# Reading a minibinder interface, mutant by mutant

A tyrosine near the end of the target chain sits beside a tryptophan, offering a binder a broad aromatic surface with a hydroxyl at its edge. The target is the small subunit of an archaeal 3-isopropylmalate dehydratase, or possibly one domain of it. All structures and binding effects here come from calculation, not experiment.

Target sequence: MGKKLSNITGRAWVFANHINTDQIIQGQYLTLLDYNEMAKHTFEVPRPVFTSKVKKNDIVIAGSNFGGGSSREEAPKVLMHSGIGCVVAESFARIFYRNSFNIGLPLLIISNASKLVKDGETVTVNLLDGTLTIKDKGDVIHGKPLPERMLEILKAGGAVPWYKKNR

The starting binder, an 84-residue helical protein and our first lead: QTKKKRLIREIFNLYIDFLMLDKVDEDILKRLINLLDRVEDSSDDDLESFEEEYQQLEKYFNKLEEEEEAEDDDDDDDRRRRRR

Mutations always belong to the binder, and each mutant is built on the current lead and compared with it.

## Mutant 1

Problem: What happens with R9H and F12Y in helix 1, plus D37L in helix 2?

Solution: Predicted affinity is far lower, and no reliable pose emerges. In the lead, R9 forms a salt bridge with target E73, F12 rests against target A159, V160 and Y163, and D37 hydrogen-bonds to Y163. Lost polar partners or a hydroxyl in a greasy patch could be responsible.

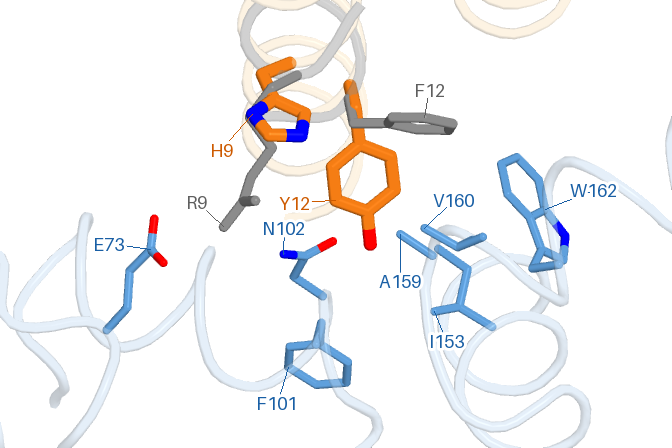
F12Y and R9H near target E73, A159 and V160, with old side chains gray, new ones orange and target residues blue. Dashes in these pictures mark polar contacts in a single prediction; a bond that most other predictions lack is treated as absent in the text.

## Mutant 2

Problem: How does Y15W in helix 1 fare with L29M and I33Y in helix 2?

Solution: The combination is predicted to be very harmful and cannot be placed confidently. The lead's Y15 hydrogen-bonds to target R149 and touches I153 and W162; I33 also meets W162, while L29 only grazes R149. Bulkier rings may crowd this surface.

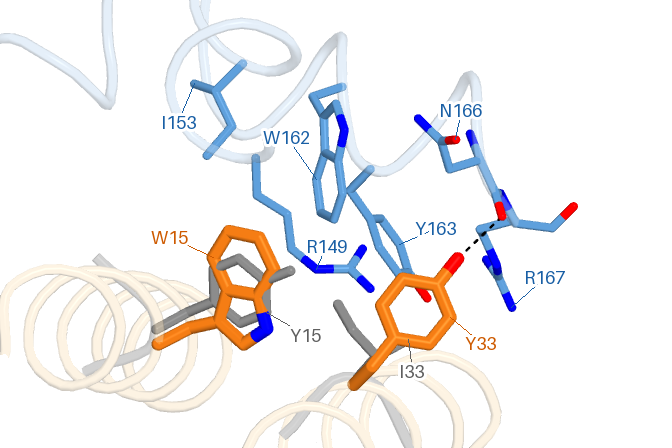
Y15W and I33Y with target R149, W162 and Y163.

## Mutant 3

Problem: What about D17W in helix 1, I33F in helix 2 and R83Y in the tail?

Solution: Predicted affinity is lower. W17 lies against target R94, I95 and R98 but gives up aspartate's salt bridge to R98 and hydrogen bond to Y97. F33 spreads from target W162 to Y163, N166 and R167, and Y83 reaches R94. The pose shifts and helix 1 loses hydrophobic contacts, which the added rings apparently cannot repay.

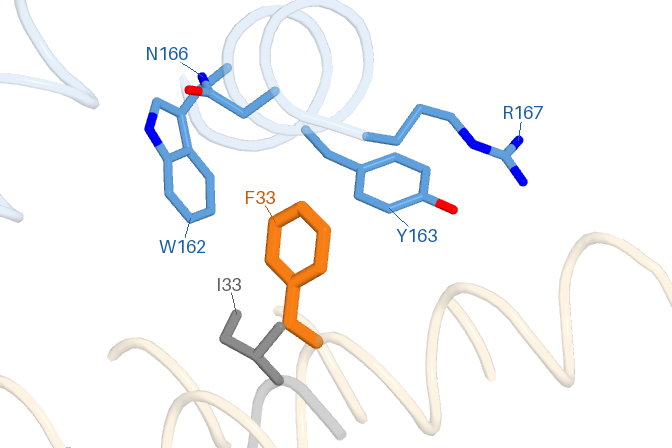
I33F with target W162, Y163, N166 and R167.

## Mutant 4

Problem: Does helix 1 benefit from F12M, Y15R and M20Y?

Solution: No, these mutations are predicted to be harmful. M12 keeps phenylalanine's partners, but R15 replaces a hydrogen bond to target R149 with a nearby like charge, probably a repulsive one. Y20 holds target Y97 and trades M150 and K144 for I109 as the pose moves.

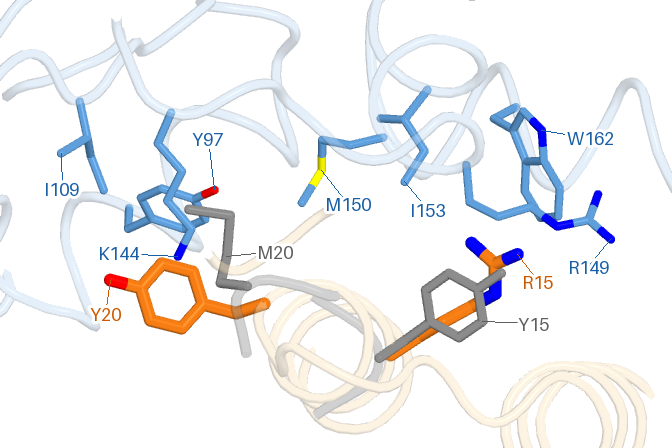
M20Y and Y15R with target Y97, R149, M150 and W162.

## Mutant 5

Problem: What if D17W comes with L36F in helix 2 and R80N in the tail?

Solution: Predicted affinity is much lower, with no trustworthy pose. The acid facing target R98 is gone again, and a rigid ring replaces the leucine beside target Y163; either could matter. R80 only brushes target E90 in the lead.

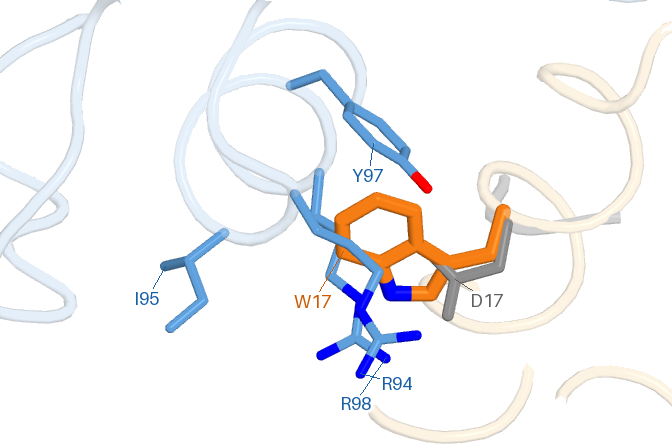
D17W, laid onto the earlier design's pose, with target R94, Y97 and R98.

## Mutant 6

Problem: How do F61R and E65V in helix 3 fare with R83I in the tail?

Solution: They are predicted to be harmful. F61 leaned on target R94, whereas R61 brings positive charge near target R98, a likely penalty. V65 still touches R94 but cannot form glutamate's salt bridge. The previously free position 83 now skims target S91 and I109.

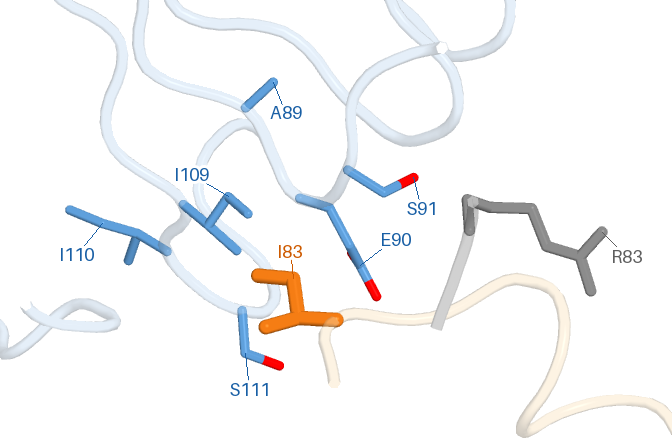
R83I, with the old binder laid onto the new pose, near target S91 and I109.

## Mutant 7

Problem: What follows from L36P in helix 2, with R80D and R84F in the tail?

Solution: Predicted affinity is far lower, and the pose is uncertain. The tail positions have little or no target contact in the lead, so suspicion falls on proline, which could disrupt the helix where L36 meets target Y163.

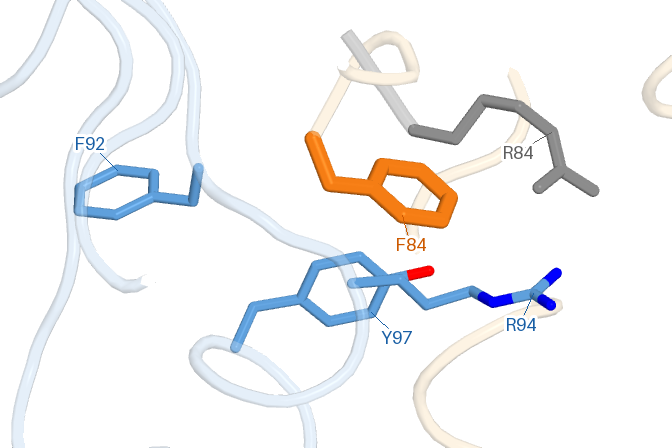
R84F, laid onto the earlier design's pose, near target F92, R94 and Y97.

## Mutant 8

Problem: What of D22L in a loop, N62Y in helix 3 and R84E at the tip of the tail?

Solution: This set is predicted to be harmless, with no clear gain either, so the lead stays. L22 loses aspartate's salt bridge to target K144, Y62 remains at the fringe of target R94, and position 84 stays free. That salt bridge seems dispensable, as exposed ones often are.

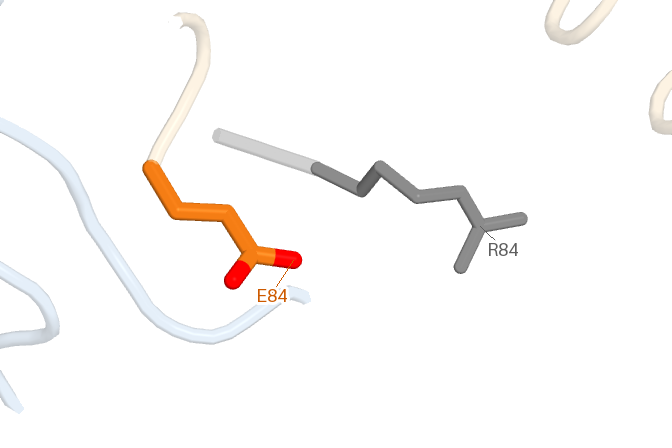
R84E, with the old binder laid onto the new pose and no target residue close enough to draw.

## Mutant 9

Problem: How do N13T and M20F in helix 1 fare with R84K?

Solution: The mutant is predicted to be severely harmful, leaving no dependable pose. In the lead, N13 hydrogen-bonds to target N102, M20 nestles against target Y97 and M150, and R84 is free. Branched threonine may suit the helix poorly, or phenylalanine may lack the flexibility this spot needs.

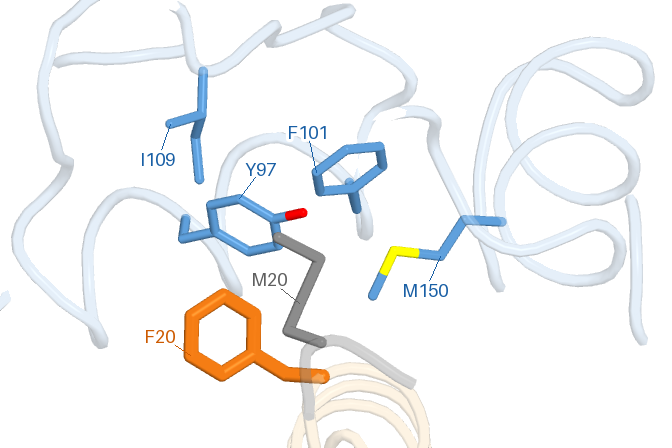
M20F with target Y97, F101, I109 and M150.

## Mutant 10

Problem: What happens with I16V, E26A and F61Q, one in each helix?

Solution: Predicted affinity is much lower, and no convincing complex forms. Valine shortens the side chain meeting target Y97, F101 and N102, alanine removes the acid paired with target R149, and glutamine takes away the ring beside target R94. Their separate costs are unknown.

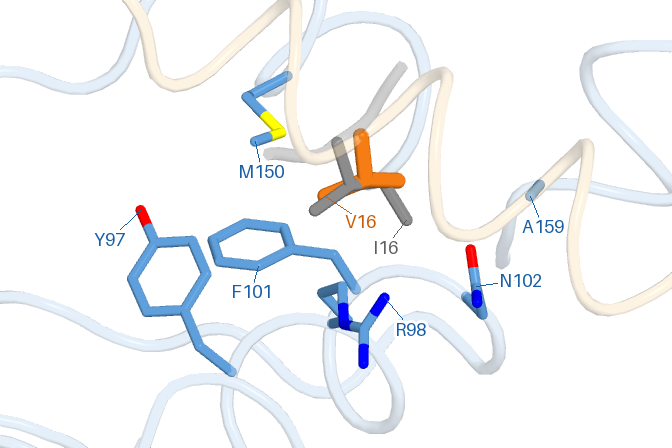
I16V with target Y97, F101, N102 and M150.

## Mutant 11

Problem: How does helix 2 respond to E26D, I33R and E40G?

Solution: The result is lower predicted affinity. D26 keeps the salt bridge to target R149, but R33 leaves target W162 to hydrogen-bond with the backbone of N166, and G40 loses target Y163. Binder Y15 also slips from target R149 and I153. Reduced cover over the aromatic patch is a plausible cause.

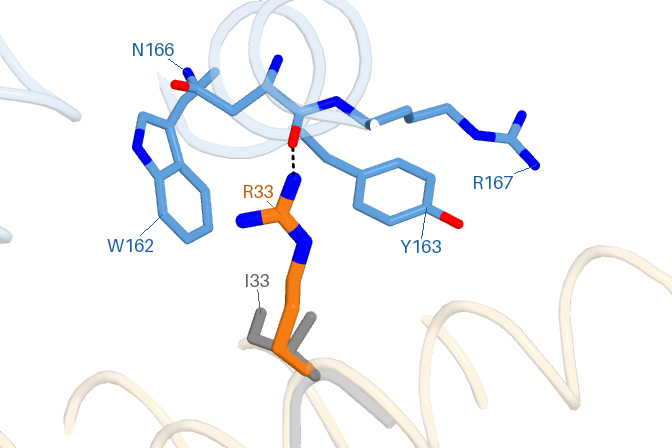
I33R with target W162, Y163, N166 and R167.

## Mutant 12

Problem: What about L21F in a loop, with I33W and D37Y in helix 2?

Solution: These are predicted to be very harmful. W33 extends from target W162 to Y163 and N166, but Y37 abandons the hydrogen bonds to Y163 and lies against R167. F21 loses a faint touch on target K144, and binder Y15 loses packing with target R149 and I153. The rings may displace better-fitting interactions.

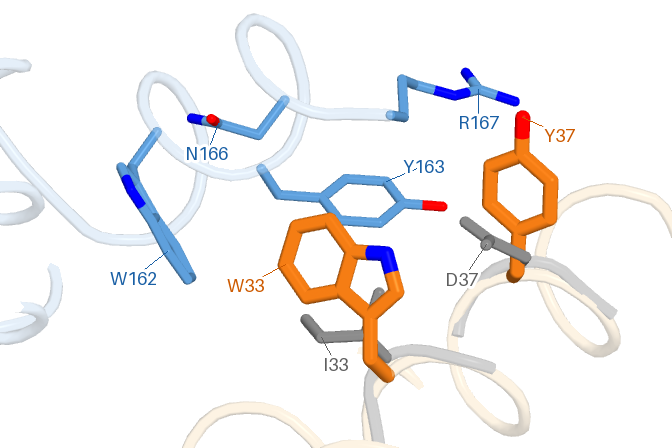
I33W and D37Y with target W162, Y163 and R167.

## Mutant 13

Problem: What do N13S, L36A and E65L, one in each helix, do together?

Solution: They are predicted to be helpful, and this mutant becomes the current lead. S13 keeps asparagine's contacts with target R98 and N102. A36 still touches target Y163 and adds a backbone hydrogen bond to it. L65 gives up the salt bridge to target R94, but binder D17 forms one instead. Binder I8 reaches target V160, and I16 exchanges target Y97 for M150. Smaller side chains may let the helices settle closer, though no mutation is tested alone.

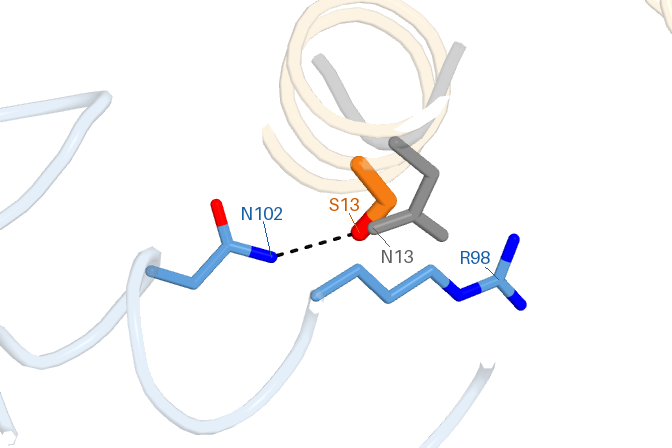
N13S with target R98 and N102.

## Mutant 14

Problem: How do F12L and I16L in helix 1 fare with E40D in helix 2?

Solution: Predicted affinity is higher, so all three are carried into the current lead. L12 retains target A159, V160 and Y163, while L16 keeps target R98, F101, N102 and M150 but lets go of A159. D40 swaps packing against target Y163 and R167 for a salt bridge with R167. Binder D17 trades its salt bridge to target R94 for a backbone hydrogen bond. Both the new charge pair and leucine's good fit in helices may contribute.

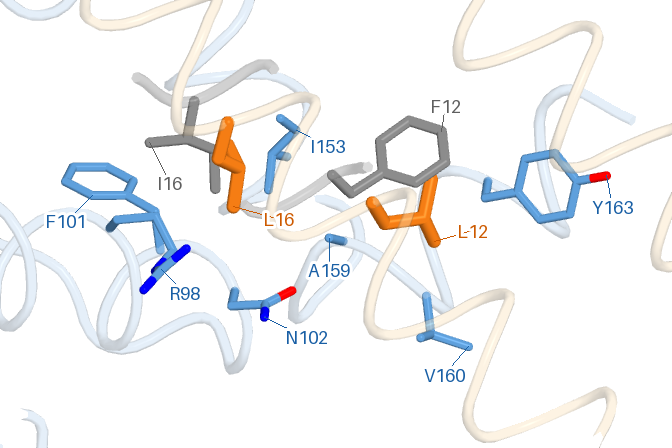
I16L and F12L with target F101, A159, V160 and Y163.

## Mutant 15

Problem: What happens with K4A and M20Q in helix 1, plus A70D in helix 3?

Solution: The trio is predicted to be harmful. M20 spans target R94, Y97, R98 and M150, whereas Q20 keeps only Y97, and binder D17 loses its backbone bond to R94. Positions 4 and 70 have no lasting target contact, pointing to the polar glutamine.

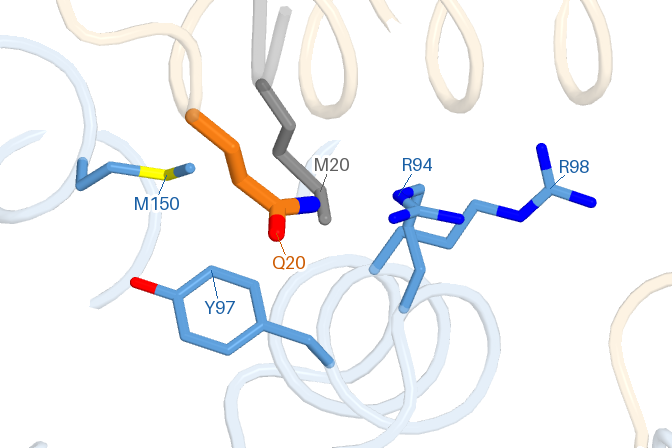
M20Q with target R94, Y97, R98 and M150.

## Mutant 16

Problem: What if M20Q comes instead with S43E in a loop and R81K in the tail?

Solution: Predicted affinity is again lower. Q20 retreats to target Y97, binder D17 loses the same backbone bond, and the other mutations stay off the interface. The repeat strengthens the inference that methionine's nonpolar chain matters here.

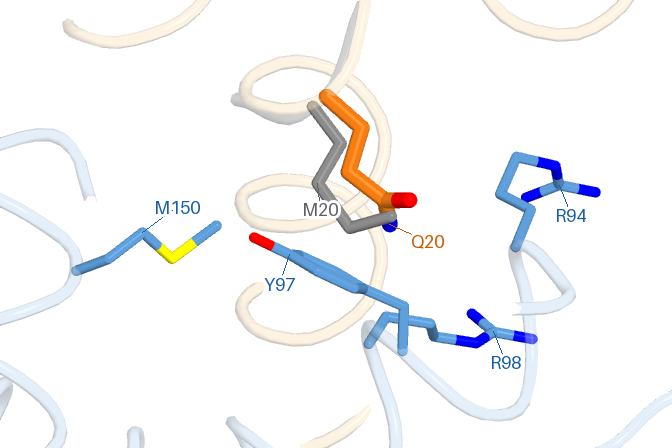
M20Q beside target R94, Y97, R98 and M150.

## What this target wants

The best design is mutant 14, carrying F12L, N13S, I16L, L36A, E40D and E65L. Its modelled interface is confident, and its predicted affinity is far higher than the starting binder's.

Final sequence: QTKKKRLIREILSLYLDFLMLDKVDEDILKRLINLADRVDDSSDDDLESFEEEYQQLEKYFNKLLEEEEAEDDDDDDDRRRRRR

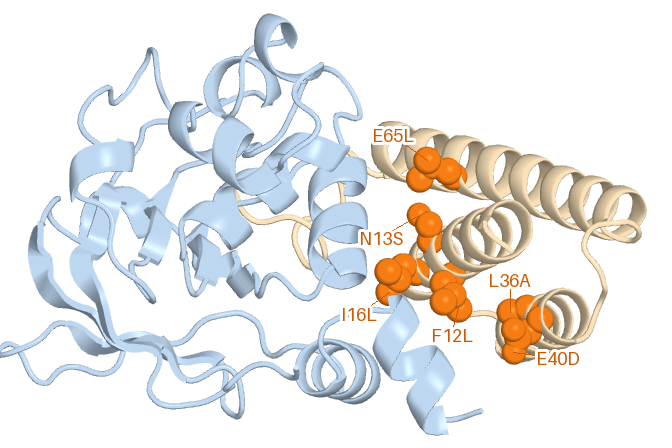
The final complex, with the target pale blue, the binder pale orange and side chains that differ from the start as orange spheres.

The predictions favor a hydrophobic face on binder helix 1: leucine at 12 against target A159, V160 and Y163, leucine at 16 against F101 and M150, and flexible methionine at 20 against Y97 and M150. Small, polar S13 hydrogen-bonds to target R98. Binder Y15, I33 and a compact A36 cover target W162 and Y163, while F61 and L65 flank target R94.

Around this core, the predictions favor acids facing the target's arginines: binder D17 for R98, E26 for R149, and D37, D40 and D41 for R167, with D37 also hydrogen-bonding to Y163.

They disfavor mutants with arginine at 15, 33 or 61, large rings at 17, 20, 33, 36 or 37, proline at 36, or glutamine at 20. Because the mutations come in groups, these preferences remain inferences, with the clearest case for keeping methionine at 20.